Mutating a minibinder against a bacterial DUF3427 domain-containing protein

Target sequence: MAELTPGLYENIVTSAGLPDDVPLAVHSRYTRMEIQCALGDSKGTAVRPPTWREGVRWLPEAATDVFVFTLDKTDSGFSPTTRYRDYAISRNLIHWESQSMTTADSRTGRRYRSHEHSGSSVLLFARMHRSDRAFWFLGPATYVSHKGERPMQITWRLEVPLPGDLFAQFAAAV

Starting binder, 72 residues: MSDDETRPVSLDDYDVFIFRARNGPGLPVLVIFVPKSDPDAPPSVALIDPDGRVLRQRGETPPPEVIDAVQR

Predicted structure:
């Protein structure tokens, strides 16, 4: 019987904060296909979801926005400047940028800002590198604030705080 | 190359797709199952721990044959 390190294994969360019919464990890792199938995003079969390559996906039947993003902060070049589009601010707060054309008053921008009032959910998934096919599920999040638009720079509050080891990875990529 | 590796299992009454955890063994498994009697039905999905307990689900509750397949 193989076991994970106590920190990683002990931080899986399966109950609080998730919509009733989301069969995923917070702080487990999932591929896009697994996310789509778990959330009912398929066209008639469980294993043939629509092609999804973007970092965002709106699932209207589930009233859920799904965000997957890559931190990619360890892919060093010799450039003195590195742009950090998405990162952990704290164990509870994520900085995230929308798609480049999203405005705050668009249908999409309003959905992000007002999702809690409107009864829709936001689920965040993050990976360190583009070569990882699977993302850490960060769980449900709520809108806190934004700056700018095209893209919007949004602060999301996680319902379930990041474990210390994930936070160290997601923040230390600076 | 094709998309992610999928572990389809054909049981007596179900086709089952098992997605084992990537953070290591001993973590809950994602299972998608479709009854052979109604292959056009929306698939059912469950999160099952190593002891066979259903932690979360969408659709029908996994029957014993599906749970047994996951525990192998």
């Amino acid at each position: 019987m193989a076991e994970l390190t106590p920190g990683l294994y002990e931080n899986i969360v399966t109950s609080a904060g998730l919509p009733d019919d989301v069969p995923l464990a917070v702080h487990s890792r999932y591929t896009r296909m697994e996310i789509q199938c778990a959330l009912g995003d398929s066209k008639g079969t469980a294993v043939r979801p629509p092609t999804w390559r973007e970092g965002v996906r709106w699932l209207p039947e589930a009233a859920t926005d799904v965000f997957v993003f890559t931190l990619d902060k360890t892919d060093s070049g010799f450039s003195p400047t590195t742009r950090y589009r998405d990162y952990a601010i704290s164990r509870n707060l994520i900085h995230w940028e929308s798609q480049s054309m999203t405005t705050a008053d668009s249908r999409t921008g309003r959905r992000y800002r007002s999702h809690e009032h409107s009864g829709s959910s936001v689920l965040l998934f993050a990976r360190m590198h583009r070569s990882d096919r699977a993302f850490w599920f960060l769980g449900p999040a709520t809108y806190v604030s934004h700056k700018g638009e095209r893209p919007m720079q949004i602060t999301w509050r996680l319902e379930v705080p990041l474990p210390g080891d994930l936070f160290a990875q997601f923040a230390a990529a600076v | 190359m094709s998309d992610d590796e999928t572990r389809p299992v054909s049981l007596d009454d179900y086709d089952v797709f098992i997605f084992r955890a990537r953070n290591g063994p001993g973590l809950p498994v994602l299972v998608i199952f479709v009854p052979k009697s109604d292959p056009d039905a929306p698939p059912s999905v469950a999160l099952i721990d190593p002891d066979g307990r259903v932690l979360r689900q969408r659709g029908e509750t996994p029957p014993p044959e599906v749970i047994d397949a996951v525990q192998r």

The site on the target includes a helical stretch from Met33 to Leu39, a strand from His27 to Tyr30, and loops carrying Thr14, Leu18 to Ala25, Ala46 and Val47. Every structure and binding outcome described here is computed, and none is measured. Mutations are always in the binder, and each mutant is compared with the parent sequence, the best design up to that point.

1. The first mutant is p.Phe17Leu/p.Val45Tyr. Phe17, in the binder's first strand, rests on target Val47, and Val45, in the third, lies against target Pro23 and Ala38. Predicted affinity falls sharply, and the complex cannot be modelled reliably. Tyrosine may be too large for the valine's space, though the loss of the Phe17 ring could also contribute.

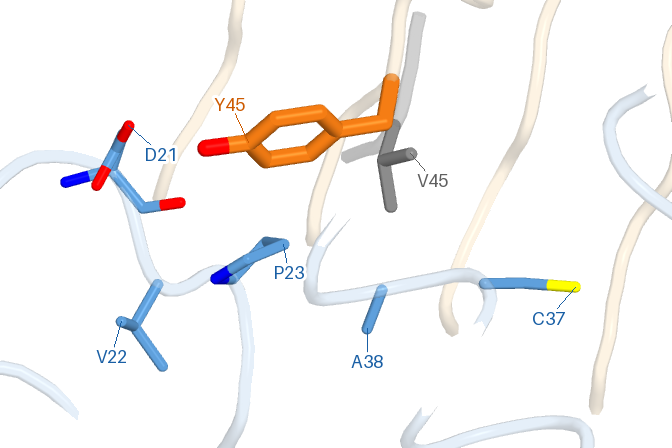
The p.Val45Tyr site, laid onto the parent's pose, near target Pro23, Cys37 and Ala38, with the old side chain gray, the new one orange and target residues blue. Each close-up shows one of several predicted models, with close polar atoms joined by dashes; the description keeps to bonds found in a majority of the models.

2. The mutation p.Leu47Met replaces a third-strand leucine that sits against target Pro23, Leu24 and Ala25. The mutant ranks worse. Methionine keeps all three contacts and also reaches target Thr14, so added reach is not enough. The branched, less flexible leucine probably fits this nonpolar patch more closely.

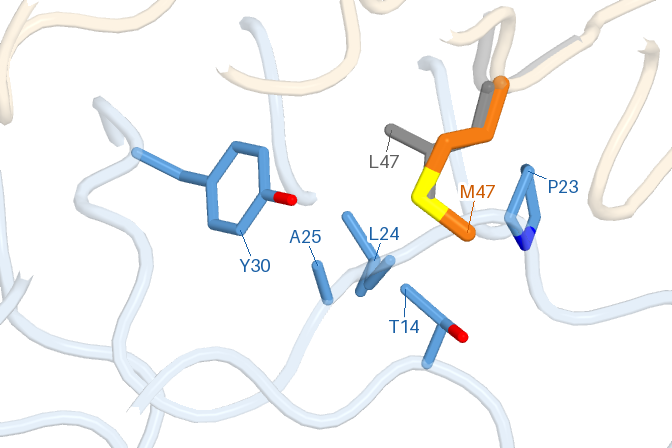
p.Leu47Met with target Thr14, Pro23, Leu24 and Ala25.

3. In p.Gln71Met, the altered residue lies in the binder's helix and has no lasting contact with the target. Predicted affinity is essentially unchanged. Methionine stays clear of the target too, and the parent sequence is kept.

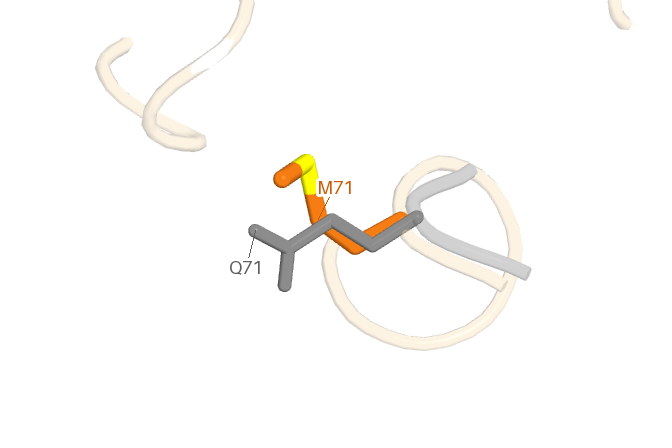
p.Gln71Met, with no target residue near enough to draw.

4. Next, p.Pro50Lys changes a loop proline that makes no stable target contact. Predicted affinity rises, and this mutant becomes the parent sequence. Lysine makes no stable contact either, although binder Phe19 now touches target Cys37. The contacts do not clearly explain the gain; a more flexible loop or the added positive charge might act indirectly.

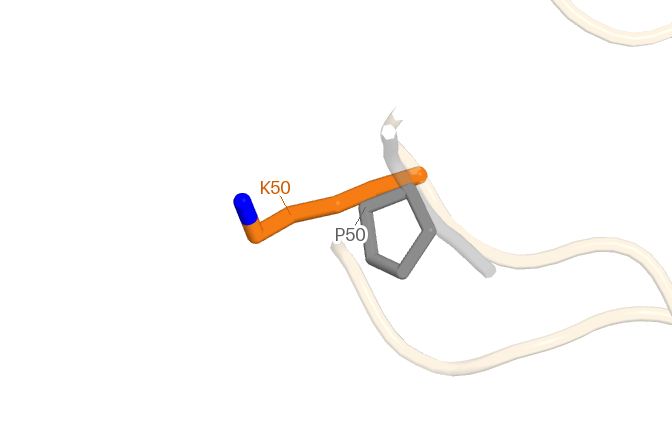
p.Pro50Lys, with no target residue within drawing range.

5. The pair p.Phe19Trp/p.Gln57Arg alters the first and fourth strands. Phe19 lies against target Met33, Glu34 and Cys37, while Gln57 only grazes target Asp20, Asp21 and Pro23. This mutant comes out behind in the prediction. Trp19 hydrogen-bonds to Glu34 but loses Cys37, and Arg57 forms a backbone-to-backbone hydrogen bond with Asp20. Binder Asn23 and Leu30 each lose a contact. The larger ring may disturb the fit, but the two mutations cannot be judged separately.

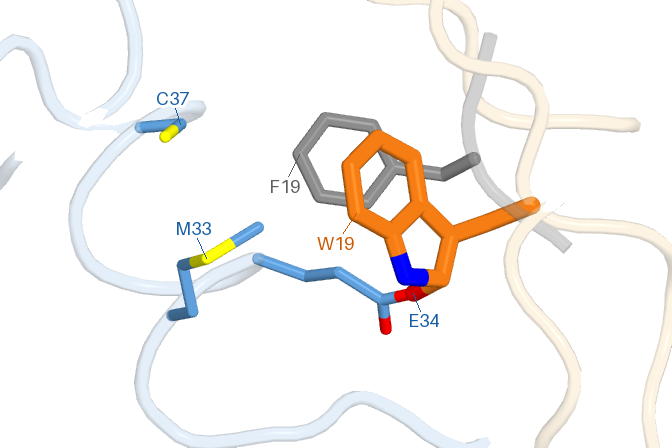
p.Phe19Trp beside target Met33, Glu34 and Cys37.

6. With p.Arg58Lys, the change is to a fourth-strand arginine that touches target Asp21 and Pro23 and hydrogen-bonds to the backbone of target Cys37 and Ala38. The mutant ranks about level with the parent sequence, which stays. Lysine gives up those hydrogen bonds but forms a salt bridge with Asp21, plausibly an even trade.

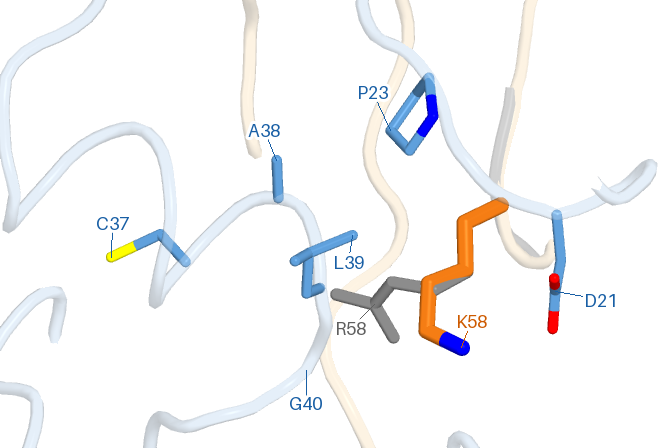
p.Arg58Lys among target Asp21, Pro23, Cys37 and Ala38.

7. Two adjacent loop residues change in p.Ala21Asn/p.Arg22Lys. Ala21 has no regular partner, while Arg22 lies against target Arg29 and Glu34 and forms a salt bridge with the latter. Predicted affinity is higher, and both mutations join Lys50 in the parent sequence. Asn21 hydrogen-bonds to target Ser28. Lys22 keeps the salt bridge, adds a backbone hydrogen bond to Arg29 and touches target Ala134. Although binder Phe19 and Asn23 shed some packing, the new bonds probably secure the loop along the target's strand. Neither mutation can be credited alone.

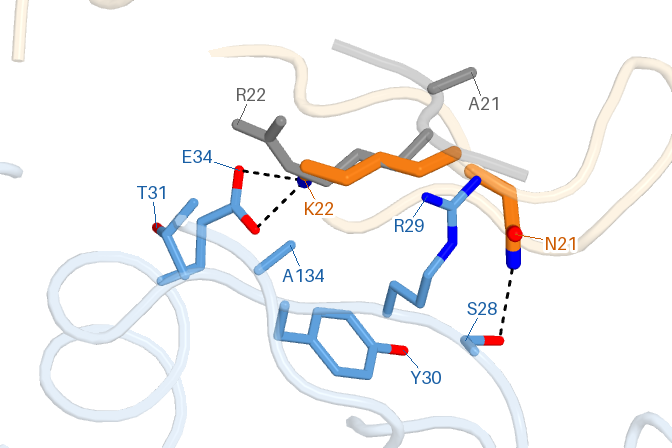
p.Ala21Asn/p.Arg22Lys with target Ser28, Arg29, Glu34 and Ala134.

8. The mutation p.Leu30Tyr affects the second strand, where leucine nestles among target Leu24, Tyr30, Glu34 and Ala38. Predicted affinity is far lower, and no dependable binding arrangement emerges. A position enclosed by these neighbours probably has no room for a rigid ring and its hydroxyl.

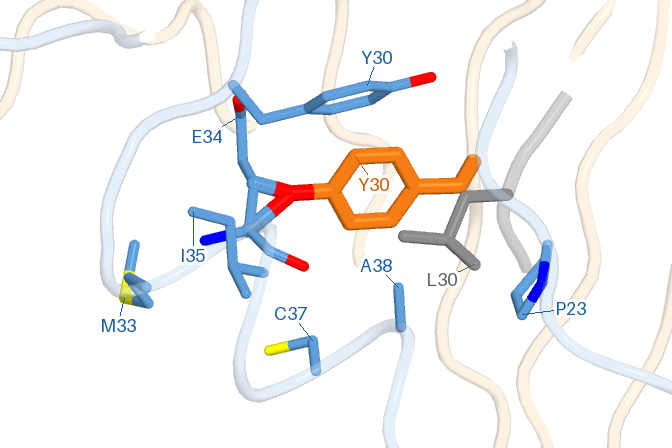
p.Leu30Tyr amid target Tyr30, Glu34 and Ala38.

9. The mutation p.Arg58Lys recurs in the current parent sequence. Here arginine touches target Asp21 and Leu39, forms a salt bridge with Asp21 and hydrogen-bonds to the backbone of Asp21 and target Ala38. Predicted affinity hardly moves, and arginine stays. Lysine loses the backbone bonds, keeps the salt bridge and adds target Pro23, suggesting that either long, positive side chain serves.

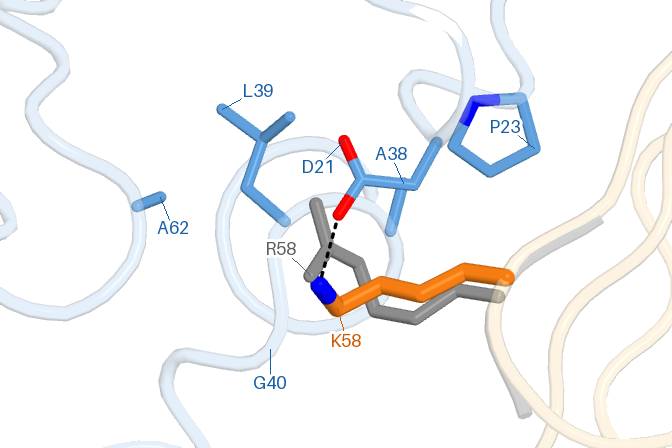
p.Arg58Lys near target Asp21, Pro23, Ala38 and Leu39.

10. In p.Phe19Gln/p.Val34Ala, one mutation removes the ring that lies against target Met33 and Glu34, and the other shortens a second-strand valine touching target Ala46. The mutant ranks worse. Gln19 hydrogen-bonds to Glu34 and the backbone of target Arg29 and touches target Tyr30, but leaves Met33. Ala34 scarcely reaches Ala46, and binder Asn21 loses its bond to target Ser28. The new polar contacts apparently fail to repay these losses.

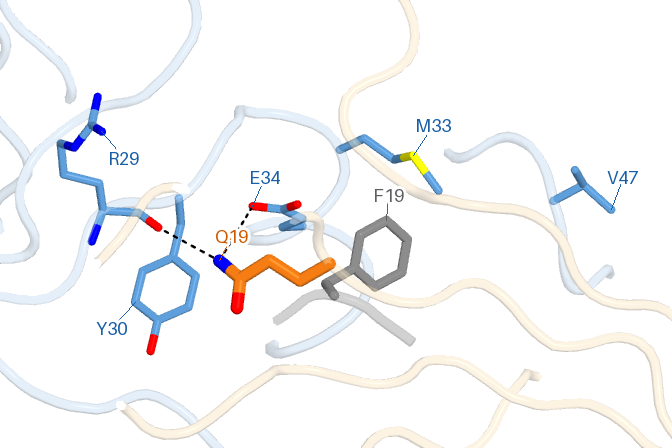
p.Phe19Gln with target Arg29, Tyr30, Met33 and Glu34.

11. A loop alanine without a consistent target contact is replaced in p.Ala41Glu. The prediction shows no real difference in affinity. Glutamate also finds no partner. Elsewhere, binder Asn23 gains contacts while Leu27 and Leu30 lose some, and the mutation is not kept.

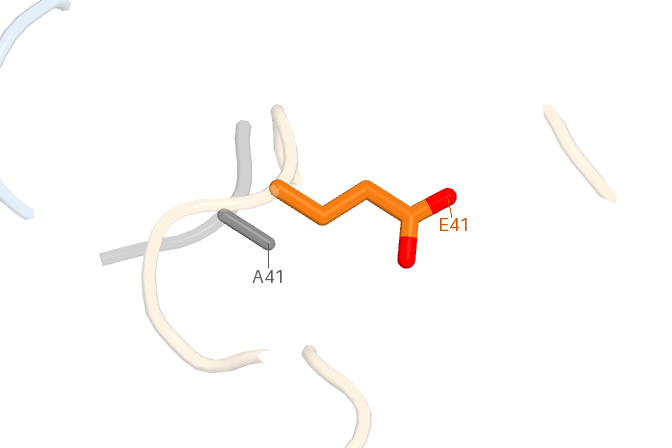
p.Ala41Glu, with no target residue close enough to show.

12. The mutant p.Leu47Glu/p.Gln57Lys changes the leucine on target Pro23, Leu24 and Ala25 and the glutamine at the fringe of target Asp20, Asp21 and Pro23. It comes out far behind in the prediction. Glu47 abandons the nonpolar patch and hydrogen-bonds to target Tyr30, while Lys57 remains peripheral. Binder Asn21, Lys22 and Arg56 each lose a hydrogen bond. A charge in place of the leucine is the likelier cause, though it is not isolated here.

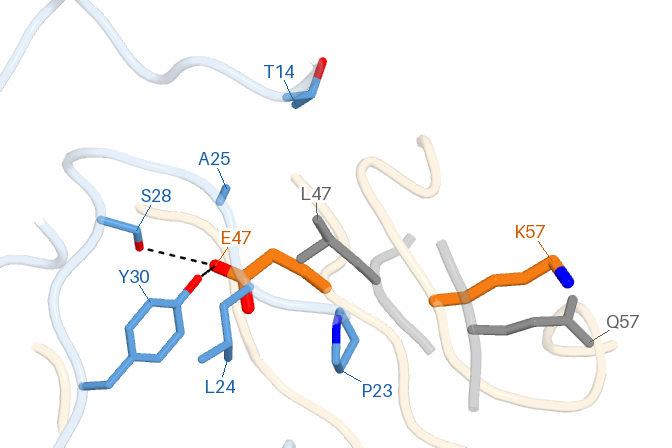
p.Leu47Glu/p.Gln57Lys with target Pro23, Leu24, Ala25 and Tyr30.

13. With p.Ala41Leu, the same loop alanine, still without a target partner, becomes a larger nonpolar residue. Predicted affinity holds steady. Leucine only brushes target Gly44, so this position seems too peripheral for either bulk or charge to matter. Alanine remains.

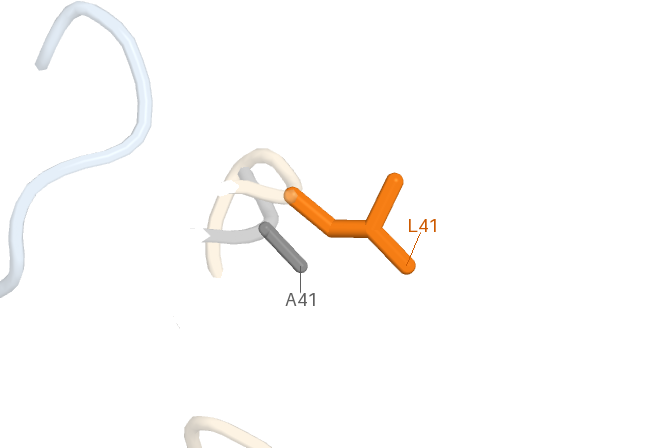
p.Ala41Leu, with no target residue near enough to appear.

14. Both mutations in p.Thr6Ile/p.Asn21Arg are in loops. Thr6 skims target Met33 and Val47, and Asn21 hydrogen-bonds to target Ser28. Predicted affinity falls. Ile6 settles against Met33, but Arg21 holds no stable contact, and binder Lys22 and Asn23 lose their hydrogen bonds involving the backbone at target Arg29 and His27, respectively. Loosening of this loop probably outweighs whatever isoleucine adds.

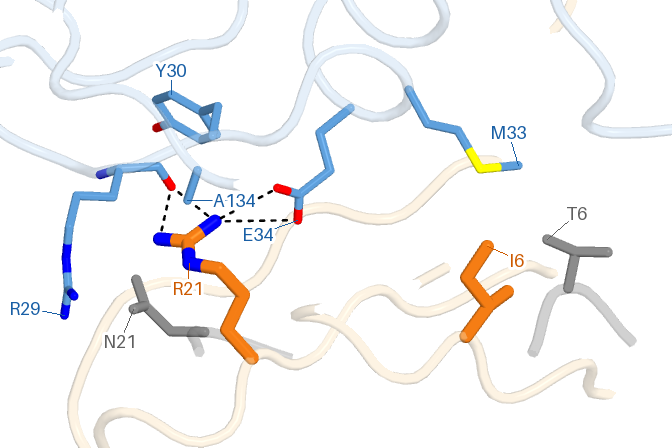
p.Thr6Ile/p.Asn21Arg near target Arg29, Met33 and Glu34, with the old binder laid onto the new pose.

15. The mutation p.Pro39Asp replaces a loop proline that does not reliably touch the target. The mutant ranks much the same and is not carried forward. Aspartate makes only glancing contact with target Thr45, and binder Pro43 shifts from target Ala46 to Thr45 and Val47, apparently an even exchange.

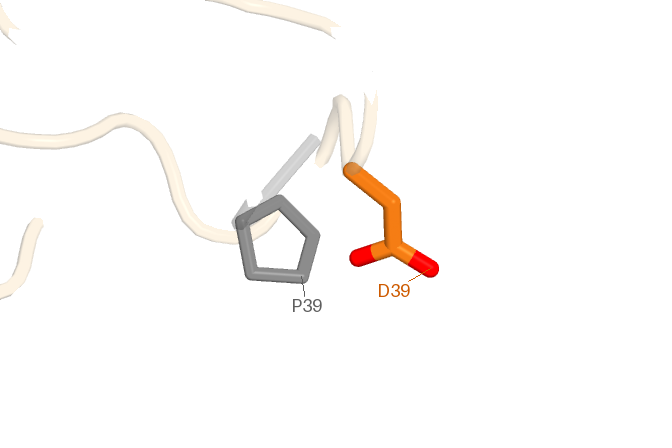
p.Pro39Asp, with the old binder laid onto the new pose and no target residue in range.

16. Two loop asparagines change in p.Asn21Lys/p.Asn23Ser. Asn21 hydrogen-bonds to target Ser28, and Asn23 to target Arg29 and the backbone of target His27. Predicted affinity is much lower. Both new residues bond to Arg29, but the links to Ser28 and His27 are gone. Between them, binder Lys22 loses its hold on Arg29 and its salt bridge with target Glu34. The three residues seem to work as a unit, and the loss cannot be assigned to one mutation.

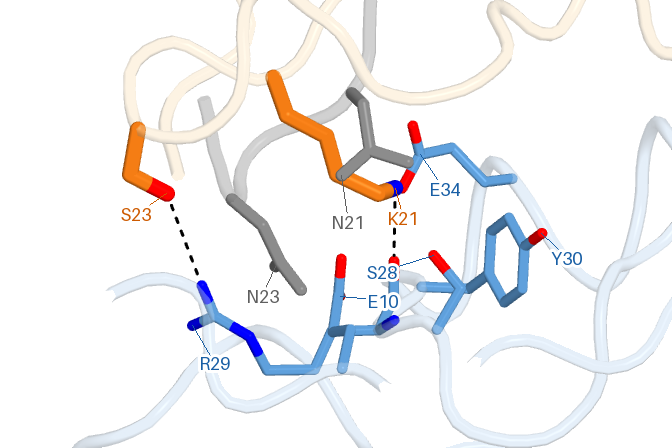
p.Asn21Lys/p.Asn23Ser near target Ser28, Arg29 and Glu34, with the old binder laid onto the new pose.

17. In p.Phe17Tyr, a hydroxyl is added to the first-strand ring that rests on target Ala46 and Val47. The mutant comes out level in the prediction. Tyrosine keeps both contacts, so the ring seems to do the work while the hydroxyl is tolerated. The parent sequence keeps phenylalanine.

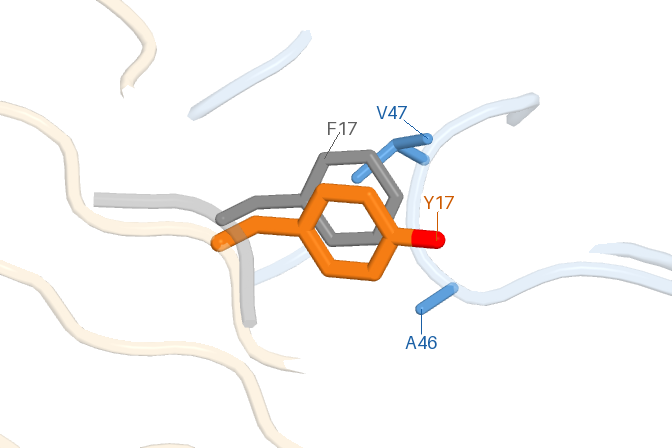
p.Phe17Tyr against target Ala46 and Val47.

18. The mutation p.Leu47Ala trims the side chain covering target Pro23, Leu24 and Ala25. The mutant ranks worse. Alanine hardly reaches Pro23, and binder Leu27, Leu30 and Pro43 each lose a contact, despite small gains elsewhere. Together with the methionine and glutamate mutants, this suggests that the patch needs leucine's size and shape as well as its nonpolar character.

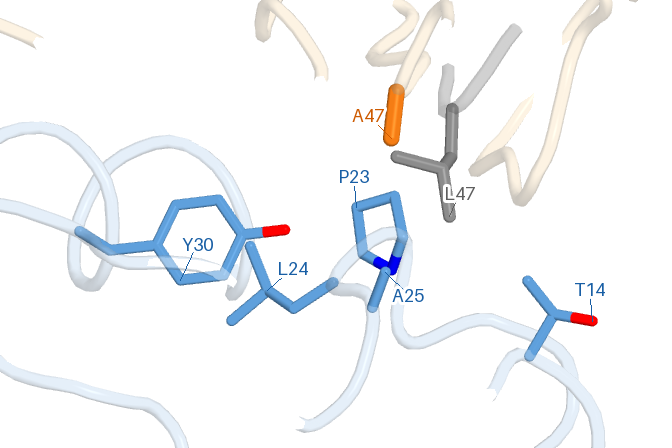
p.Leu47Ala with target Pro23, Leu24 and Ala25.

The best design overall is mutant 7, which carries p.Ala21Asn/p.Arg22Lys/p.Pro50Lys relative to the start. Its predicted affinity is far higher than that of the starting binder, and its interface is modelled with confidence.

Final binder: MSDDETRPVSLDDYDVFIFRNKNGPGLPVLVIFVPKSDPDAPPSVALIDKDGRVLRQRGETPPPEVIDAVQR

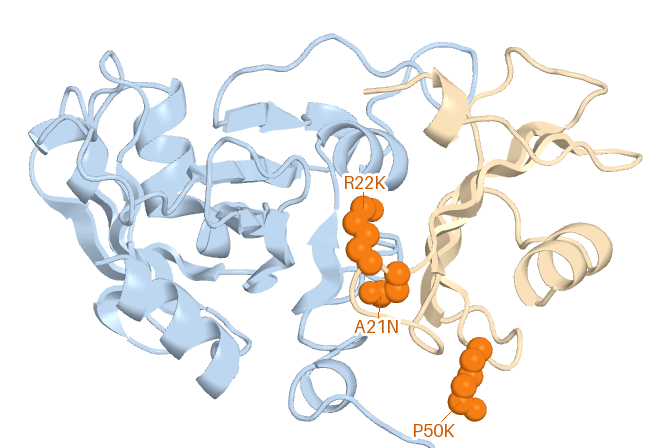
The final complex, with the target pale blue, the binder pale orange and the side chains that differ from the start as orange spheres.

The predictions favor a closely fitted nonpolar surface on the binder's strands. Leu47 covers target Pro23 to Ala25, Leu30 sits between target Leu24, Tyr30, Glu34 and Ala38, and Val45 meets target Pro23 and Ala38. Binder position 17 accepts phenylalanine or tyrosine over target Ala46 and Val47. Phenylalanine appears best at 19, against target Met33 and Glu34, although its alternatives come only in double mutants.

Around that surface, they favor polar residues that reach the target's backbone and acidic side chains. The binder loop Asn21, Lys22 and Asn23 bonds to target His27, Ser28 and Arg29, with Lys22 also pairing with target Glu34. Binder Arg56, which is never varied, bonds to the backbone of target Thr14, Leu18 and Pro19, and either arginine or lysine at 58 pairs with target Asp21. Lysine is preferred to proline at binder position 50, for reasons that remain unclear, while the changes tried at 39, 41 and 71 make little difference.

The changes to avoid are tyrosine at binder position 30 and smaller or more flexible replacements for Leu47. On the evidence of double mutants, the predictions also disfavor a charge at 47, tyrosine at 45 and long basic residues at 21. An extra contact or hydrogen bond is no guarantee of higher predicted affinity, especially when it displaces existing ones.